The target is a lanthionine synthetase C-like protein from Bacteroides, possibly a single domain of it, and the binder is a nanobody. Every structure here is modelled, and every effect on binding is a computed judgment of the predicted interface, not a measurement.

Target sequence: MMNQIVLRQIADFQMLNGSFNSNLGLFNGKMGIALFFFFYAQSVHCDLYEEFAGELLDDICNNLSTHLPITFGDGLCGIGWGVEFMKRQGFIEGETDEILYEIDMRIMERDLRRISDISFETGLEGIVTYIQSRINSSRVIRNRQPYDCTYLMELETACQKADISYNLNQYDMDEVWNRVLRLFSSSFTQDEKDSWKKGLTIIGANYE

Starting nanobody: EVQLVESGGGLVQAGGSLRLSCVASGITLSSNPLAWYRQPPGNERDWVATIRGSKTRYADSVKGRFTVSRDNAKNTLYLQMNSLEPEDTATYYCWDNRRKIWGQGTLVTVSS

The two are predicted to dock like this:
């Protein structure tokens, strides 16, 4: 009851304001807001909110031609990871490989030796997280994967140097999502623009 | 050991109907997102339908003709296919979105 009121207030604010957020990313932008509305639509059984989440995704897709960073927090890796997560949750269906392939190509253009930031939100760990999700999904769905062997060998070397775990057999999307939610819990403010993060910590944490 | 097993495929004339079943073993299909895909001869697997809780979604090409449903007591996913067309000829697979598990497939052939 109390959570339903808070979630409704978050939804009302974000319906009015969320489409004007110029950030497209997972942590502070339209991808995160879209995730909130998919979960909220499921929680209240209302297709209107799912339609709005879809409109936000259309905006993101239409603006991928802009020059975005490749980061996990607010860049291409976070957007791509969000798509893979939404597919796994059943929130979206159909062919997403063209969008994800474009993201994969932009990542592979990046020189791994020039990446000194090893953090999750803005650095190598976040990039690895996205690549793992892509390989895990693509191998099962398409019996292939988009990254060439030379790139993956260089990535593995970079991960060893940075002491980052790179194990495709140990990839767990629920662990990544829980990590994202913990970061949201530790970083949200009283600013209504970020209220969807609080909403996700309420409705996005229950998988059982 | 987790398995998904499809059944109910066969040969049917255009305009006919078939009901496909997908029985799970080693897991409970409860409220997990579940889907049907199909692979026409010589083509990639295409999404057909998804069920998530009580919500269902369908590809445009089957909307109004196909119905996905779930019987949790029998741990079974169903696809009711009506008004079948030759273009529906394919191997049909069930898919567990969360576990990323395919069934082995069941062949549906629609003759004119």
């Amino acid at each position: 009851m109390m959570n339903q009121i808070v979630l409704r207030q978050i939804a009302d604010f974000q319906m009015l304001n969320g489409s004007f957020n110029s950030n497209l990313g997972l942590f502070n932008g339209k991808m995160g807001i879209a995730l909130f509305f998919f979960f909220y639509a499921q929680s209240v059984h209302c297709d209107l909110y799912e339609e709005f989440a879809g409109e936000l995704l259309d905006d993101i897709c239409n603006n991928l031609s802009t020059h975005l960073p490749i980061t996990f927090g607010d860049g291409l890796c976070g957007i791509g990871w969000g798509v893979e997560f939404m597919k796994r949750q059943g929130f979206i269906e159909g062919e997403t490989d063209e969008i994800l392939y474009e993201i994969d190509m932009r990542i592979m253009e990046r020189d791994l030796r020039r990446i000194s930031d090893i953090s999750f939100e803005t650095g190598l760990e976040g990039i690895v997280t996205y690549i793992q999700s892509r390989i895990n999904s693509s191998r099962v769905i398409r019996n292939r994967q988009p990254y060439d062997c030379t790139y993956l060998m260089e990535l593995e070397t970079a991960c060893q140097k940075a002491d980052i775990s790179y194990n495709l057999n140990q990839y767990d999307m629920d662990e990544v999502w829980n990590r994202v939610l913990r970061l949201f819990s530790s970083s949200f403010t009283q600013d209504e623009k970020d209220s969807w993060k609080k909403g996700l910590t309420i409705i996005g944490a229950n998988y059982e | 050991e987790v398995q998904l097993v499809e059944s109910g495929g066969g040969l049917v004339q255009a305009g006919g109907s078939l009901r496909l079943s997908c029985v799970a073993s080693g897991i409970t299909l409860s409220s997990n997102p579940l889907a049907w895909y199909r692979q026409p001869p010589g083509n990639e697997r295409d999404w057909v339908a998804t069920i998530r809780g009580s919500k269902t979604r369908y590809a445009d090409s089957v909307k109004g003709r196909f119905t996905v449903s779930r019987d949790n007591a029998k741990n079974t996913l169903y696809l009711q296919m009506n008004s079948l067309e030759p273009e529906d000829t394919a191997t049909y697979y069930c898919w567990d979105n969360r576990r990323k598990i395919w069934g082995q497939g069941t062949l549906v052939t629609v003759s004119s």

Residues are numbered sequentially along each chain, not by an antibody scheme. The nanobody's CDR2 loop sets R52, K55 and R57 against an acidic patch formed by target D47, E50 and E93. Binder P33 in CDR1 rests on target Q89 and G90, while N97 and R98 in CDR3 lie along target K87 and R88. Binder W95 and W102 cover target V140 and I141, and framework E44 pairs with target R142 and R144. Each step makes substitutions in the parent, the best design so far, and is compared with it.

What does R52L do, given that this arginine forms a salt bridge with target E50, hydrogen-bonds to Q42 and the G90 backbone, and lies against G90 and F91?

It comes out far behind in the prediction, with no reliable placement on the target. Leucine offers neither charge nor side-chain hydrogen bonds, so it probably cannot tie these polar groups together.

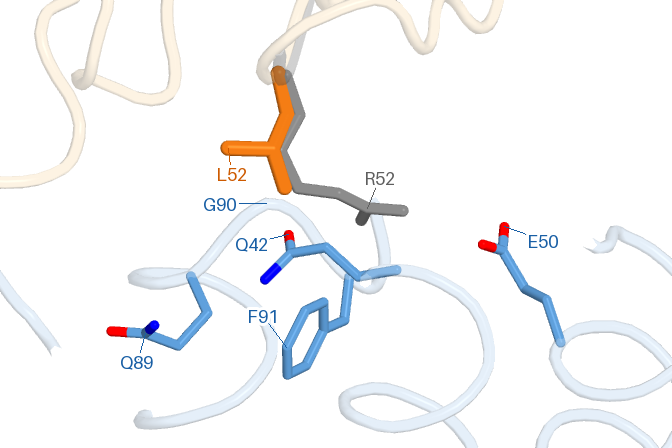
R52L overlaid on the parent's pose near target Q42, E50, G90 and F91, with the old side chain gray, the new one orange and target residues blue. Each close-up shows one of several predicted models, with close polar atoms joined by dashes; the description keeps to bonds found in a majority of the models.

How does T50N/K55R fare, where T50 touches target E93 and K55 forms salt bridges with target D47 and E50?

The pair comes out ahead in the prediction and becomes the parent. The pose shifts: N50 still touches E93, while R55 only grazes target E50 and E51. Binder Y37 gains a hydrogen bond to E93, but binder E44 loses its salt bridge with target R142. Better engagement of E93 may help, though neither substitution can be credited alone.

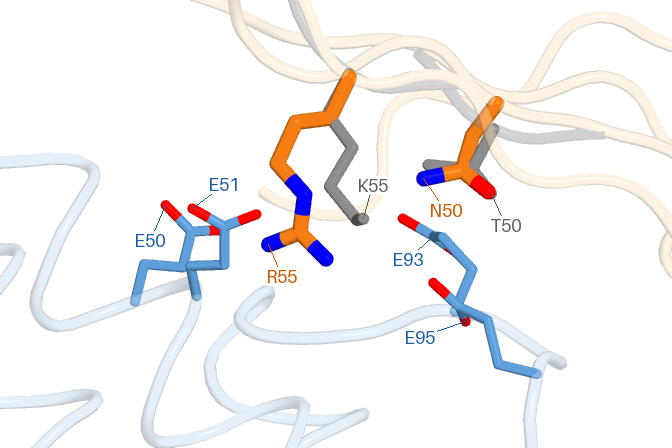
T50N/K55R near target E50, E51 and E93, with the old binder overlaid on the new pose.

What about N50T/K100E, when N50 contacts target E93, and K100 in CDR3 hydrogen-bonds to the target's R88 backbone and touches V140?

The prediction puts this variant behind, so the parent stays. T50 keeps the E93 contact, and E100 lies against R88 and hydrogen-bonds to target N136. The pose moves, and binder Y37 loses its bond to E93. That loss may matter, but the cost could come from either substitution.

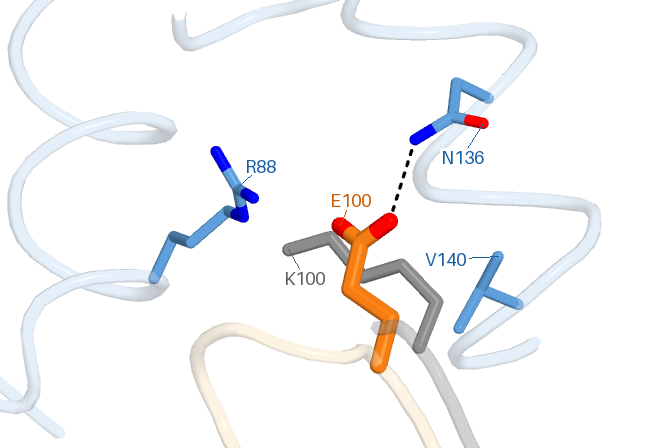
K100E near target R88, N136 and V140, with the old binder overlaid on the new pose.

With R55 just brushing target E50 and E51, and R57 resting on target E95, what follows from R55Q/R57W?

This step comes out behind in the prediction. Q55 grazes E51 and W57 still touches E95, while binder E44 and R45 lose contacts with target N143 and R142, respectively. Removing two positive charges beside an acidic surface is a plausible cause.

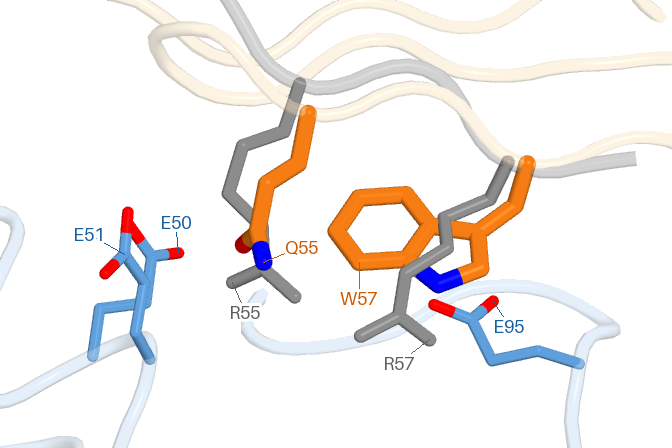
R55Q/R57W beside target E50, E51 and E95.

Where does R52K/N97R land, with R52 engaging target E50, G90 and F91, and N97 bonding to the target's K87 backbone and touching E93?

Far behind the parent, according to the prediction, and without a dependable pose. Lysine keeps the charge but lacks arginine's flat, branched tip, which can donate several hydrogen bonds at once. Arginine at 97 may also crowd the basic K87 and R88, so the cause is ambiguous.

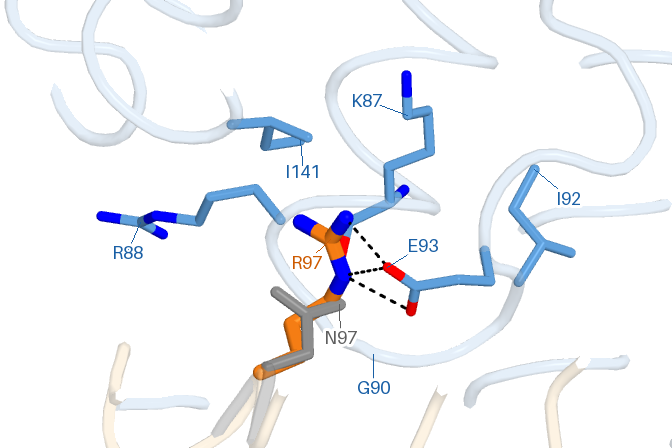
N97R among target K87, R88, G90 and E93.

And R52S/N97W, which replaces the same links to target E50, G90 and K87 with one small and one bulky side chain?

It also comes out far behind, and the prediction cannot place it with confidence. Serine is probably too short to reach the arginine's partners, and tryptophan may not fit where asparagine meets the target backbone.

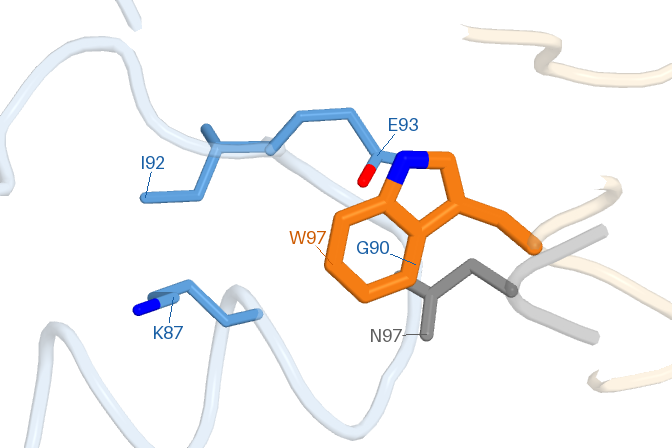
N97W overlaid on the parent's pose near target K87, G90 and E93.

What happens with N50A, at a CDR2 residue whose only contact is with target E93?

The prediction leaves it far behind, with no convincing docked arrangement. One lost contact hardly explains so large a drop. Asparagine and threonine both allow a pose, which suggests that this spot needs a polar side chain larger than a methyl group.

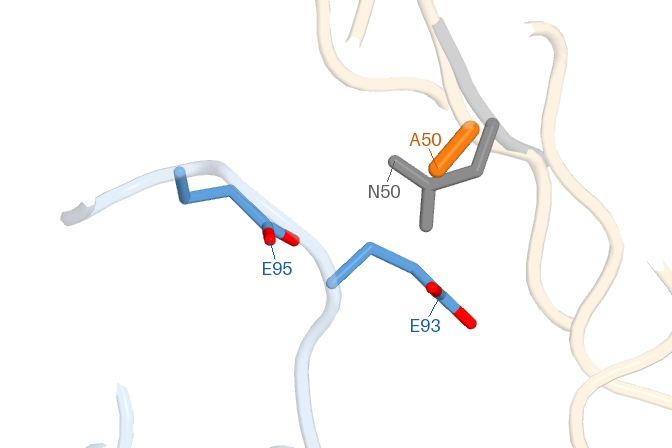
N50A overlaid on the parent's pose beside target E93 and E95.

What is the effect of K100Q, where the lysine bonds to the target's R88 backbone and touches V140?

This one comes out ahead in the prediction and is carried forward. Q100 lies against R88 and hydrogen-bonds to target N136. The pose shifts, restoring binder P33 to target Q89 and the salt bridge from binder E44 to target R142. A neutral amide may suit the neighborhood of R88 better than another positive charge. E100 made the same contacts, but its pairing with N50T prevents a clean comparison.

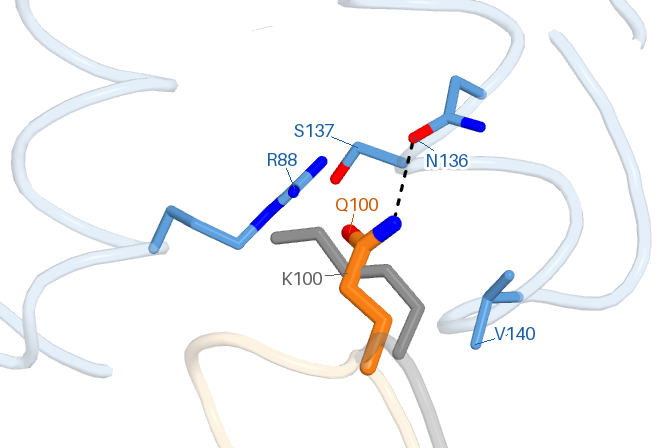
K100Q near target R88, N136 and V140, with the old binder overlaid on the new pose.

How does R57Y compare, now that the arginine hydrogen-bonds to the backbone of target F91?

It falls far behind in the prediction, and no trustworthy pose emerges. A stiff, neutral ring probably cannot replace a flexible, positive side chain near target E50 and E93. That reading also fits the earlier setback involving W57.

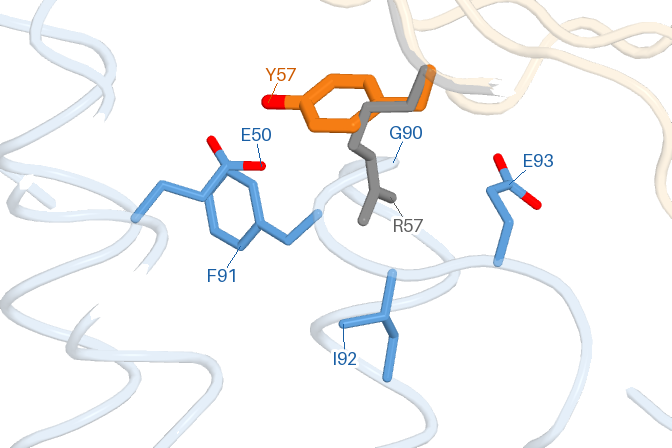
R57Y overlaid on the parent's pose near target E50, F91 and E93.

What comes of S54T, at a CDR2 serine with no lasting target contact?

The two come out about level in the prediction, and the parent is kept. T54 makes no lasting contact either, though binder R55 stops resting against target E50. The extra methyl group seems to have little to interact with.

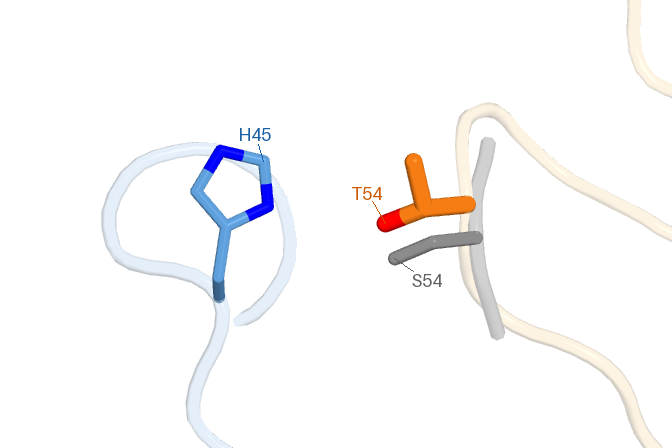
S54T with target H45.

What of R52Y/N97S, where R52 links target Q42, E50, G90 and F91, and N97 bonds to the target's K87 backbone and E93 while touching R88 and G90?

The variant comes out far behind in the prediction. Y52 rests on Q42 and F91 but loses the salt bridge and both hydrogen bonds. S97 bonds to R88 instead of K87 and E93. Surface contact apparently cannot make up for the lost polar links, although the two substitutions are not separated.

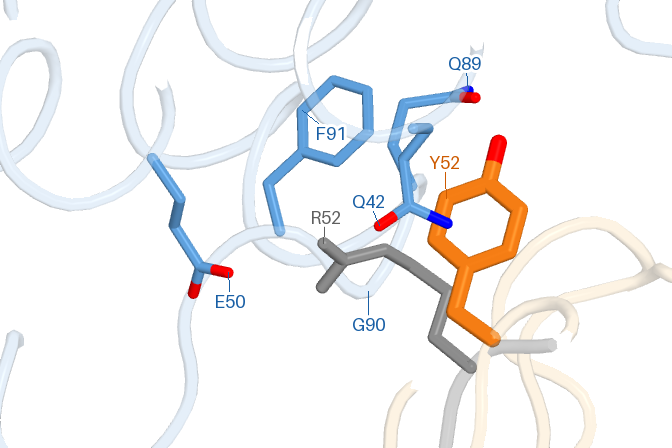
R52Y among target Q42, E50, G90 and F91.

How about P33E/N50S, with P33 sitting on target Q89 and G90, and N50 now hydrogen-bonding to both the G90 backbone and E93?

In the prediction it trails far behind, with its placement uncertain. Serine may be too short to bridge G90 and E93, and glutamate trades a compact ring for a charge against the target's loop. Either could be responsible.

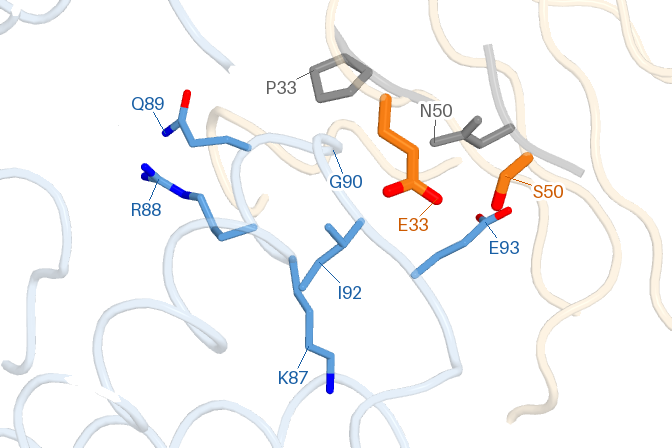
P33E/N50S beside target Q89, G90 and E93.

What does L29V/R55K bring, when L29 in CDR1 has no persistent target contact and R55 now forms salt bridges with target D47 and E50?

It comes out ahead in the prediction and becomes the parent. V29 also stays clear of the target. The restored K55 keeps the D47 salt bridge but merely touches E50, and binder W102 loses contact with target I141. These contacts do not explain the gain, and neither substitution is tested alone.

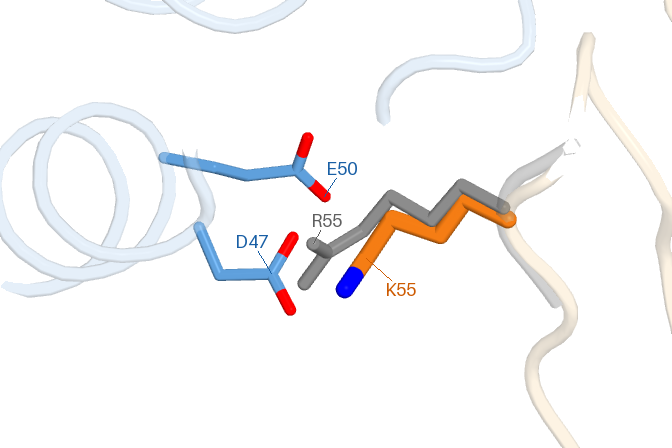
R55K beside target D47 and E50.

What results from R52G, which removes the side chain joining target Q42, E50, G90 and F91?

The prediction places it far behind. G52 holds no steady contact, although binder Q100 and W102 pick up target V140 and I141. As with leucine, the likely cost is the loss of the arginine's polar network.

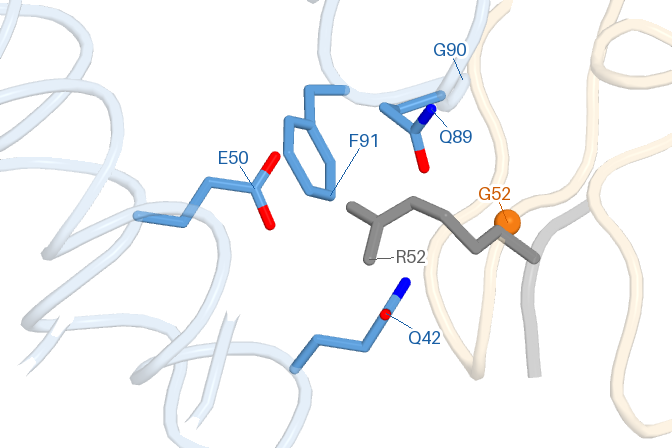
R52G near target Q42, E50, G90 and F91.

How does P33I/R98T turn out, where P33 rests on target Q89 and G90, and R98 hydrogen-bonds to target R88 and Q89 and forms a salt bridge with D174?

It comes out far behind in the prediction, with no settled pose. Threonine cannot form that salt bridge, and isoleucine may fit the target's loop less well than proline. Their separate effects are unknown.

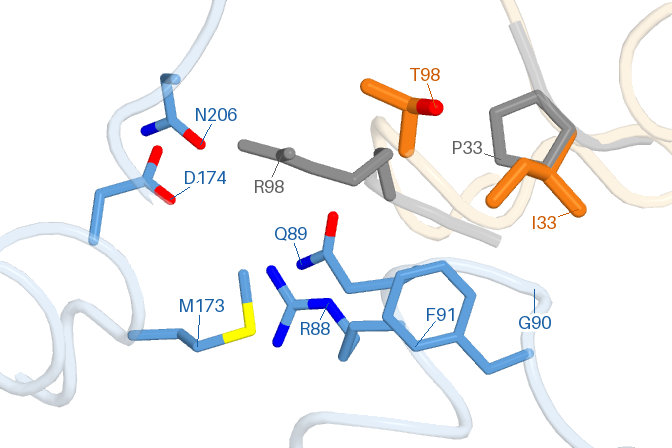
P33I/R98T overlaid on the parent's pose near target R88, Q89, G90 and D174.

What happens with R52I/W95M, given R52's bonds to target Q42, E50 and G90, and W95's contact with target V140 and I141?

The pair lands far behind in the prediction, again without a credible pose. Isoleucine supplies none of those polar bonds, and methionine offers less nonpolar surface than tryptophan. Losing R52 could be enough, so this says little about position 95.

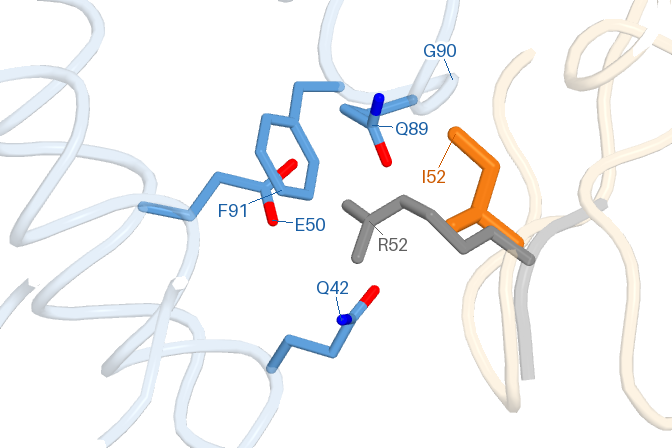
R52I overlaid on the parent's pose near target Q42, E50, G90 and F91.

The best design overall carries L29V/T50N/K100Q, with position 55 back to lysine. It comes out far ahead of the start in the prediction, and its interface is modelled with confidence.

Final nanobody: EVQLVESGGGLVQAGGSLRLSCVASGITVSSNPLAWYRQPPGNERDWVANIRGSKTRYADSVKGRFTVSRDNAKNTLYLQMNSLEPEDTATYYCWDNRRQIWGQGTLVTVSS

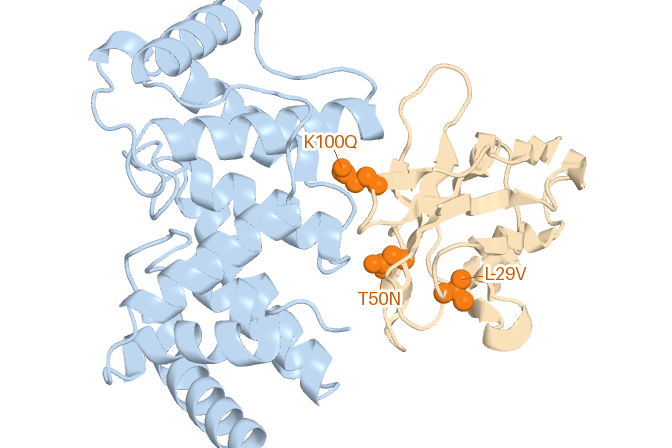
The final complex, with the target pale blue, the binder pale orange and side chains that differ from the start as orange spheres.

For this target, the predictions favor a positive CDR2 facing the acidic patch. Binder R52 has the strongest support, linking target Q42, E50, G90 and F91, with R57 beside it and lysine or arginine at 55 near target D47. They also favor neutral amides: binder N50 at target G90 and E93, and binder Q100 at target R88 and N136.

Binder P33, W95, N97 and R98 look worth keeping, although each was changed only alongside another residue. The modelled interface also uses framework Y37 and W47 at target E93, E44 and R45 at target R142, and W102 at target V140, none of them varied. The predictions argue against replacing R52, putting an aromatic ring at 57 or shrinking 50 to alanine.